Interviewer: The target is a NadR/Ttd14 AAA domain-containing protein from a Flavobacteriales bacterium, possibly just one domain. Its sequence is: MEKFVITGAPGTGKTSIINHLKTKGYNCVDEISREIISEQIASDGEILPWKNLSAFSERVFKLRESQLINSKNTLIFFDRGIVDIDAYMKLDRLEIPKHLEESIKKNRYNTEVFYTPIWKEIYINDEERKESIEQAKQIEKKILSSYTLYDYQLIKVPKGNVEERANFILSHIKKNRNIAIN

The starting design is a 74-residue minibinder: MIRERLLELLRKAARSNAYMEDVIIYIYEATGDEKLAKSMYDAYEEGLRENPEPATKEDSDELTEVIREILEEQ

In silico complex, binder last:
Amino acid sequence: MEKFVITGAPGTGKTSIINHLKTKGYNCVDEISREIISEQIASDGEILPWKNLSAFSERVFKLRESQLINSKNTLIFFDRGIVDIDAYMKLDRLEIPKHLEESIKKNRYNTEVFYTPIWKEIYINDEERKESIEQAKQIEKKILSSYTLYDYQLIKVPKGNVEERANFILSHIKKNRNIAIN
Amino acid sequence: MIRERLLELLRKAARSNAYMEDVIIYIYEATGDEKLAKSMYDAYEEGLRENPEPATKEDSDELTEVIREILEEQ
Repeated sequence: MEKFVITGAPGTGKTSIINHLKTKGYNCVDEISREIISEQIASDGEILPWKNLSAFSERVFKLRESQLINSKNTLIFFDRGIVDIDAYMKLDRLEIPKHLEESIKKNRYNTEVFYTPIWKEIYINDEERKESIEQAKQIEKKILSSYTLYDYQLIKVPKGNVEERANFILSHIKKNRNIAIN
Repeated sequence: MIRERLLELLRKAARSNAYMEDVIIYIYEATGDEKLAKSMYDAYEEGLRENPEPATKEDSDELTEVIREILEEQ
């Protein structure tokens, strides 16, 4: 299975890593939430996070599910996955519909999921940003918990610049491929 | 002022810890306004901290219209 999720709390550099992988010629699937927001605003739609959070979450899930199901079995990196929606719904105190839970169990990424951790240096503000760090830690905890709940193994991306972090992911994948071949 | 009204409505309508960052990035990508994006983060976090009540439908509808107006100015 060569479909890898890269996840993490907001502000941890995840999107920069995805963009770097694209410049290296790797296939990447972008986040989808902003496309839905753009579509709904342009069409006077009601499926917006501030208007109908449950419907918005379901729409994001369905599009990410379709991206997973319809993707080729070749090396692809996903900027978040369908499991992130489970975490987001729990953060917002929504109950997870049964069909979403069943879809997460059925439709699988690679068992190894990379995540960009929160580091103190990212949130080097004193008193004004202590609340932001705590909030980001709650988001991180929920994301990691959701992936663990669905039997994924979380691989921490180490501290570094964007190139070092991308190379860690690529090297980890190559190492596992060599082990499987040999 | 439309930007001040946006910030007021974000304080009232903040509901998702995860998705409001996507809203802020969406507006930033359309406007290029880094100062506004920083102000939106502050308003969003303030709203989550201080507003236990759901946003009204009127506030949610107005937020959509204010966002649209800002985007149309681009």

What is the site like?

Designer: It spans helices and loops, with a hydrophobic patch at target P49, W50, L53, F56 and Y88, and charged residues including R34, K51, D92 and E131. None of these binders has been made or tested; all structures and outcomes are computed.

Interviewer: Each trial is compared with the best design so far, the template. What's the effect of Y to Q at position 19, in binder helix 2?

Designer: Strongly negative, by prediction. Tyrosine lies against target P49, L53, F56 and Y88. Glutamine keeps the hydrogen bond to target S57 but loses P49 and L53, suggesting that this patch needs the ring's broad nonpolar face.

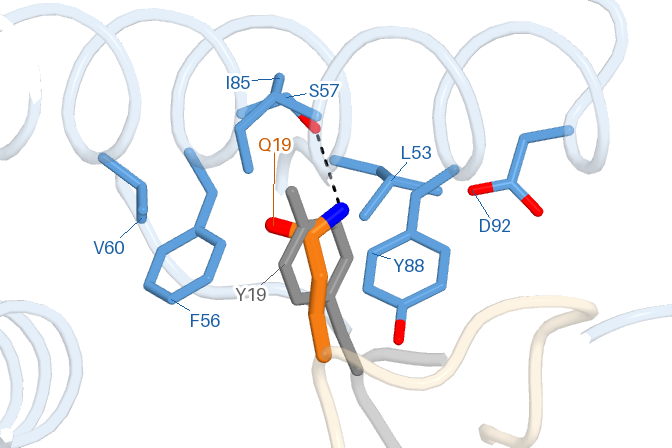
Y to Q at position 19, old side chain gray and new orange, with target L53, F56, S57 and Y88 in blue. Dashes in these pictures mark polar contacts in a single prediction; the description keeps to bonds found in a majority of the models.

Interviewer: Is D to W at position 61, in helix 4, a favourable swap?

Designer: No, it is predicted to be very unfavourable. Aspartate forms a salt bridge with target K51, whereas tryptophan finds no stable contact. A bulky ring may suit this charged spot poorly.

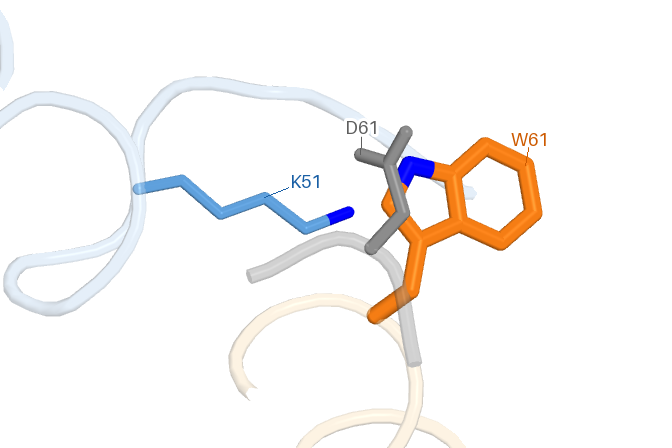
D to W at position 61, with target K51.

Interviewer: Does E to I at position 21, in helix 2, make a weaker or stronger partner?

Designer: Stronger, as modelled, and it becomes the template. Glutamate rests on target P10, while isoleucine also reaches Q135 and I139. A branched hydrocarbon probably fits this partly nonpolar surface better than a charge does.

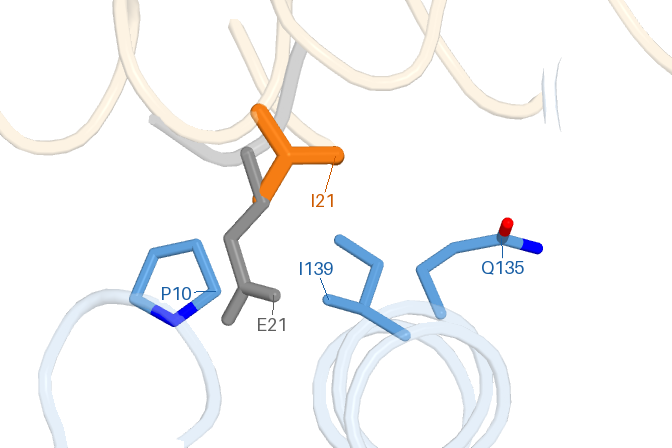
E to I at position 21, the old binder overlaid on the new pose, with target P10, Q135 and I139.

Interviewer: Would you expect D to S at position 42, in helix 3, to help?

Designer: No, predicted engagement is about the same, so the template stays. Serine removes a negative charge near target E128 and only grazes E131. That repulsion seems to cost little.

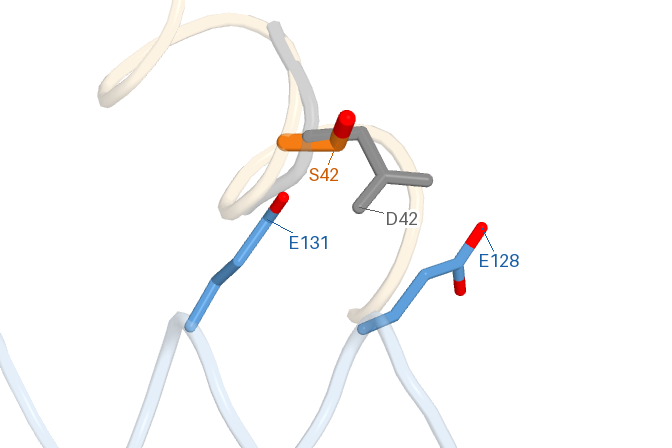
D to S at position 42, with target E128 and E131.

Interviewer: What's the effect of I to E at position 25, in helix 2, with E to N at position 45, in helix 3?

Designer: Positive, by prediction, and both enter the template. Position 25 keeps target P10 but loses G11. At 45, asparagine replaces a like-charge encounter with target E131 by hydrogen bonds to E131 and Q135, and binder R49 gains a salt bridge to E131. Relieving repulsion plausibly helps, but neither swap can be credited alone.

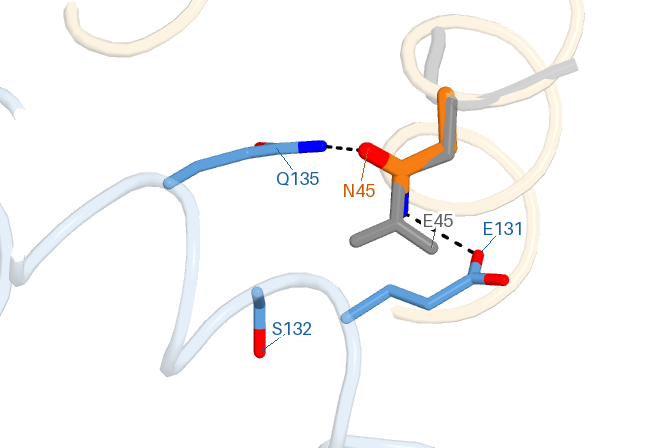
E to N at position 45, with target E131, S132 and Q135.

Interviewer: Is V to A at position 23, in helix 2, favourable alongside D to V at position 61?

Designer: No, the pair is computed to be unfavourable. Alanine still meets target W50, with less surface to offer, and position 61 trades its salt bridge to target K51 for a faint touch. This trial cannot separate the two.

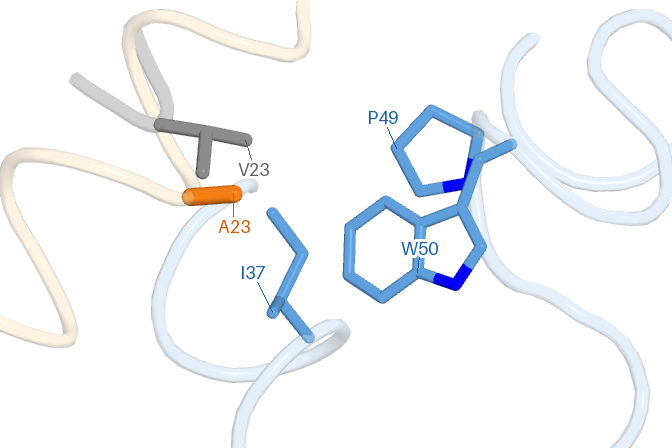
V to A at position 23, from the paired swap, with target I37, P49 and W50.

Interviewer: Is V to A at position 23 alone a weaker or stronger partner?

Designer: Much weaker, as modelled. Contact with target W50 persists, but binder D22 loses its salt bridge to target R80 and hydrogen bond to Y88. Valine's bulk may hold the helix in position. The previous pair fares less badly, so losing the bridge at binder position 61 is not necessarily costly.

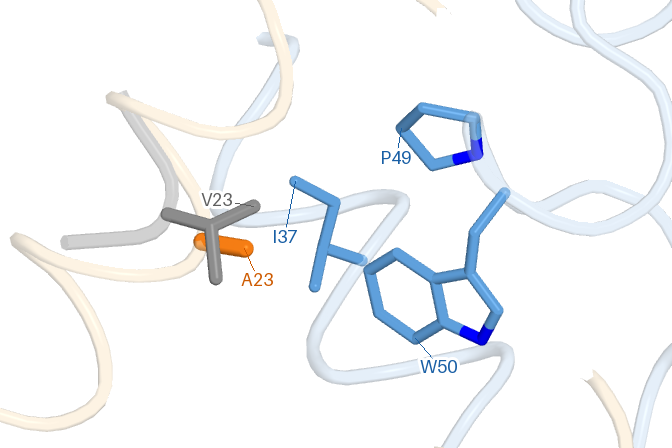
V to A at position 23 alone, with target I37, P49 and W50.

Interviewer: Would N to I at position 17, in the loop before helix 2, help?

Designer: No, it is expected to hinder engagement. Isoleucine keeps touching target P49 and retains the backbone hydrogen bond to D92, but loses L53 and asparagine's hydrogen bond to the P49 backbone. The amide probably helps anchor this loop.

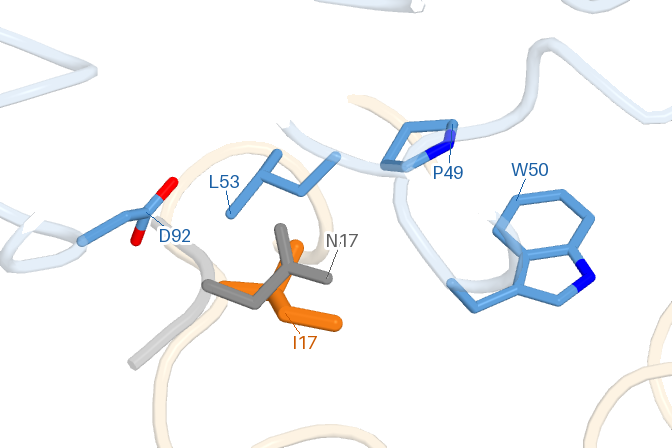
N to I at position 17, with target P49, W50, L53 and D92.

Interviewer: What's the effect of Y to R at position 19?

Designer: Strongly negative, in the prediction. Arginine loses target S33 but still touches P49, L53, F56 and Y88. Similar contacts can hide different chemistry: placing a charge in this hydrophobic patch is probably expensive.

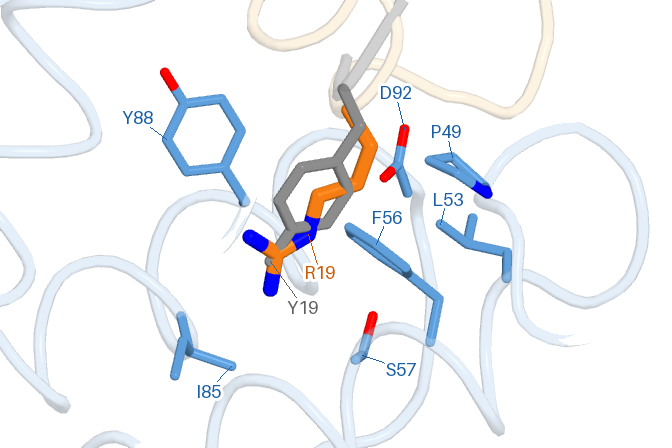
Y to R at position 19, with target P49, L53, F56 and Y88.

Interviewer: Is A to S at position 18, in the binder's loop, favourable?

Designer: Yes, it is predicted to be favourable and joins the template. Serine preserves alanine's contacts with target Y88 and L91 and its backbone hydrogen bond to D92. Its hydroxyl adds another bond to D92 with little extra bulk, which likely explains the gain.

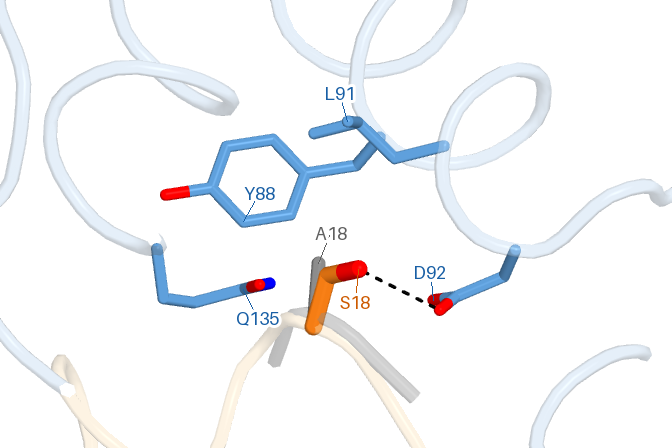
A to S at position 18, with target Y88, L91 and D92.

Interviewer: Do K to S at position 57 and I to V at position 67, both in helix 4, make a weaker or stronger partner?

Designer: Apparently neither, as modelled, so the template stays. Neither residue at 57 holds a target contact. At 67, the shorter valine keeps target I41 but loses W50, which seems tolerable in this pair.

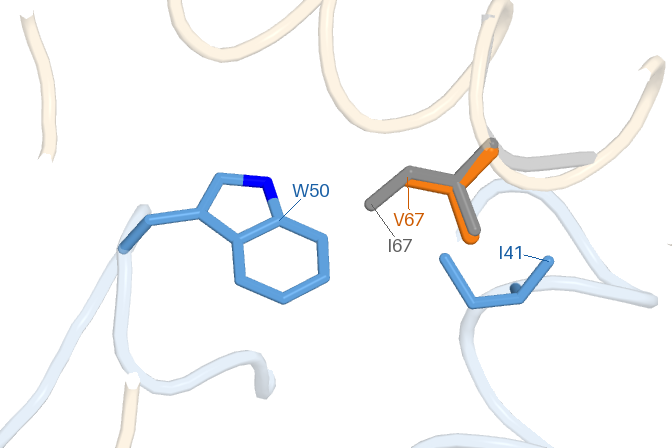
I to V at position 67, with target I41 and W50.

Interviewer: Would S to Y at position 18 with I to F at position 21 help?

Designer: No, the pair is expected to hinder engagement greatly. Tyrosine loses serine's side-chain bond to target D92 while reaching Q135 and I139. Phenylalanine keeps isoleucine's contacts and adds target Y123 and I139, but binder Y44 and N45 lose contacts around target S132. The rings may crowd the interface, though neither can be blamed alone.

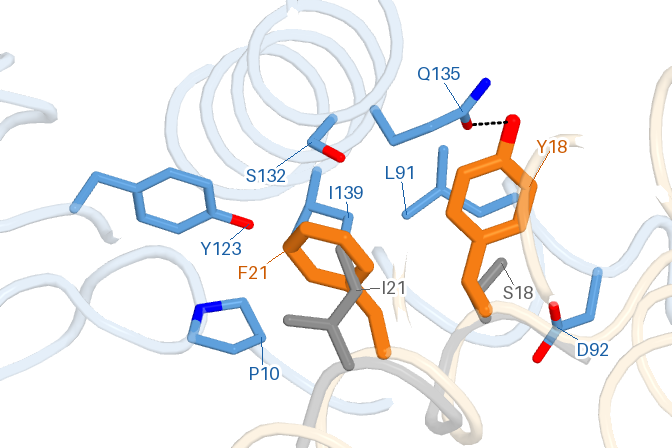
S to Y at position 18 and I to F at position 21, with target P10, D92, Y123, Q135 and I139.

Interviewer: What's the effect of E to D at position 25?

Designer: Strongly negative, by computation. Glutamate rests against target G11, whereas aspartate, equally charged but shorter, only brushes P10 and G11. Reach may matter, though this small contact change hardly explains so large a drop.

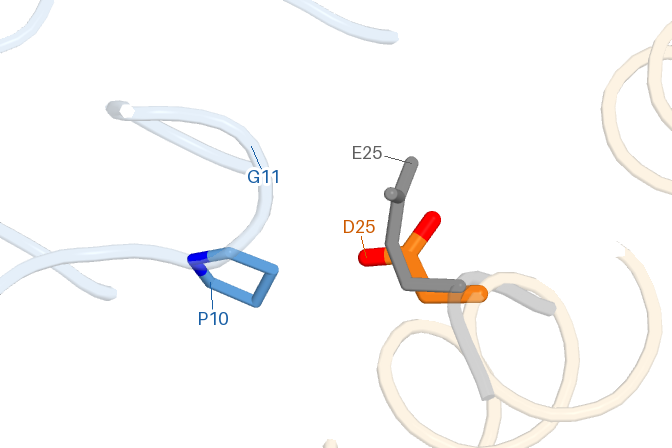
E to D at position 25, with target P10 and G11.

Interviewer: Is I to N at position 21 favourable?

Designer: No, the prediction is very unfavourable. Asparagine keeps target P10 and picks up I139, but loses Q135 and A136. Since it is close to isoleucine in size, its polarity is the likely problem.

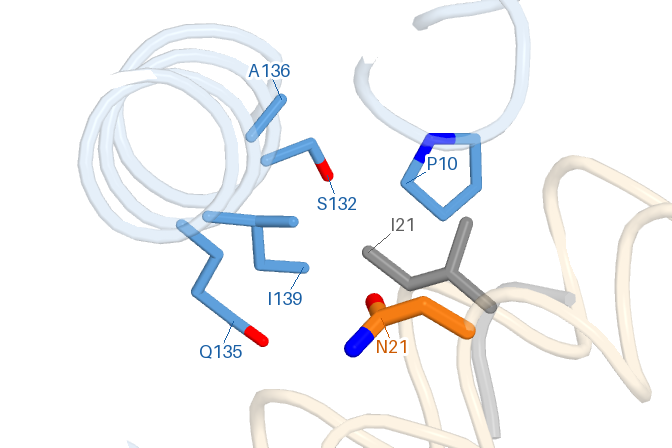
I to N at position 21, with target P10, Q135, A136 and I139.

Interviewer: Do M to R at position 20, in helix 2, and E to I at position 34, in helix 3, make a weaker or stronger partner?

Designer: Much weaker, as predicted. Methionine lies on target W50, while arginine instead hydrogen-bonds to Q135. Position 34 has no stable target contact either way. The binder shifts, and its N17 loses target P49 and L53. Leaving W50 may contribute, but the swaps are not separated.

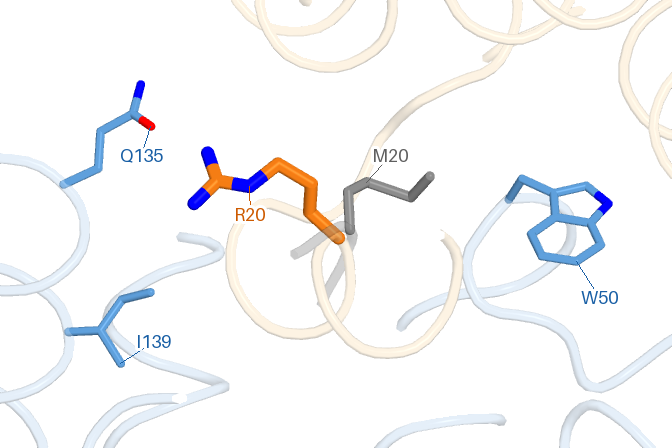
M to R at position 20, with target W50, Q135 and I139.

Interviewer: Which design is best overall?

Designer: The one carrying A to S at position 18, E to I at 21, I to E at 25 and E to N at 45. It is predicted to be far better than the start, with a confidently modelled interface: MIRERLLELLRKAARSNSYMIDVIEYIYEATGDEKLAKSMYDAYNEGLRENPEPATKEDSDELTEVIREILEEQ

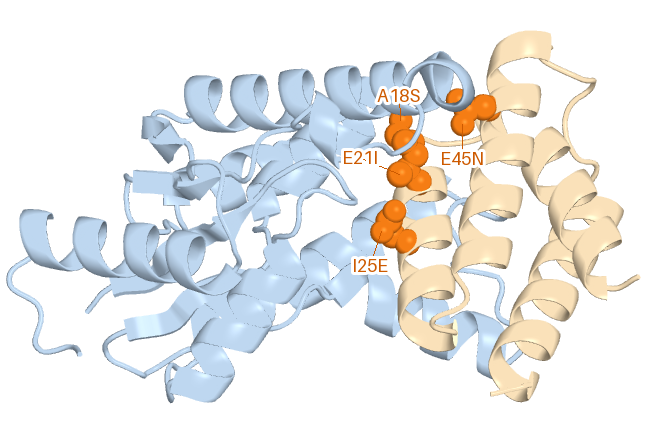
The final complex, target pale blue and binder pale orange, with side chains that differ from the start as orange spheres.

Interviewer: What does this target want from a binder?

Designer: The predictions favour a hydrophobic core on binder helix 2: an aromatic Y19 against target P49, L53, F56 and Y88, a branched I21 by target P10, and V23 and perhaps M20 on target W50. Helix 4 also grips W50, through binder S60, L63 and T64.

Around that core, they favour compact hydrogen-bonding side chains: binder N17 by target P49, S18 by target D92, and N45 by target E131 and S132, the last supported only together with binder E25.

They argue against polar or charged replacements at binder positions 19 and 21, shortening 23 or 25, isoleucine at 17, tryptophan at 61, and large rings at 18 and 21 together.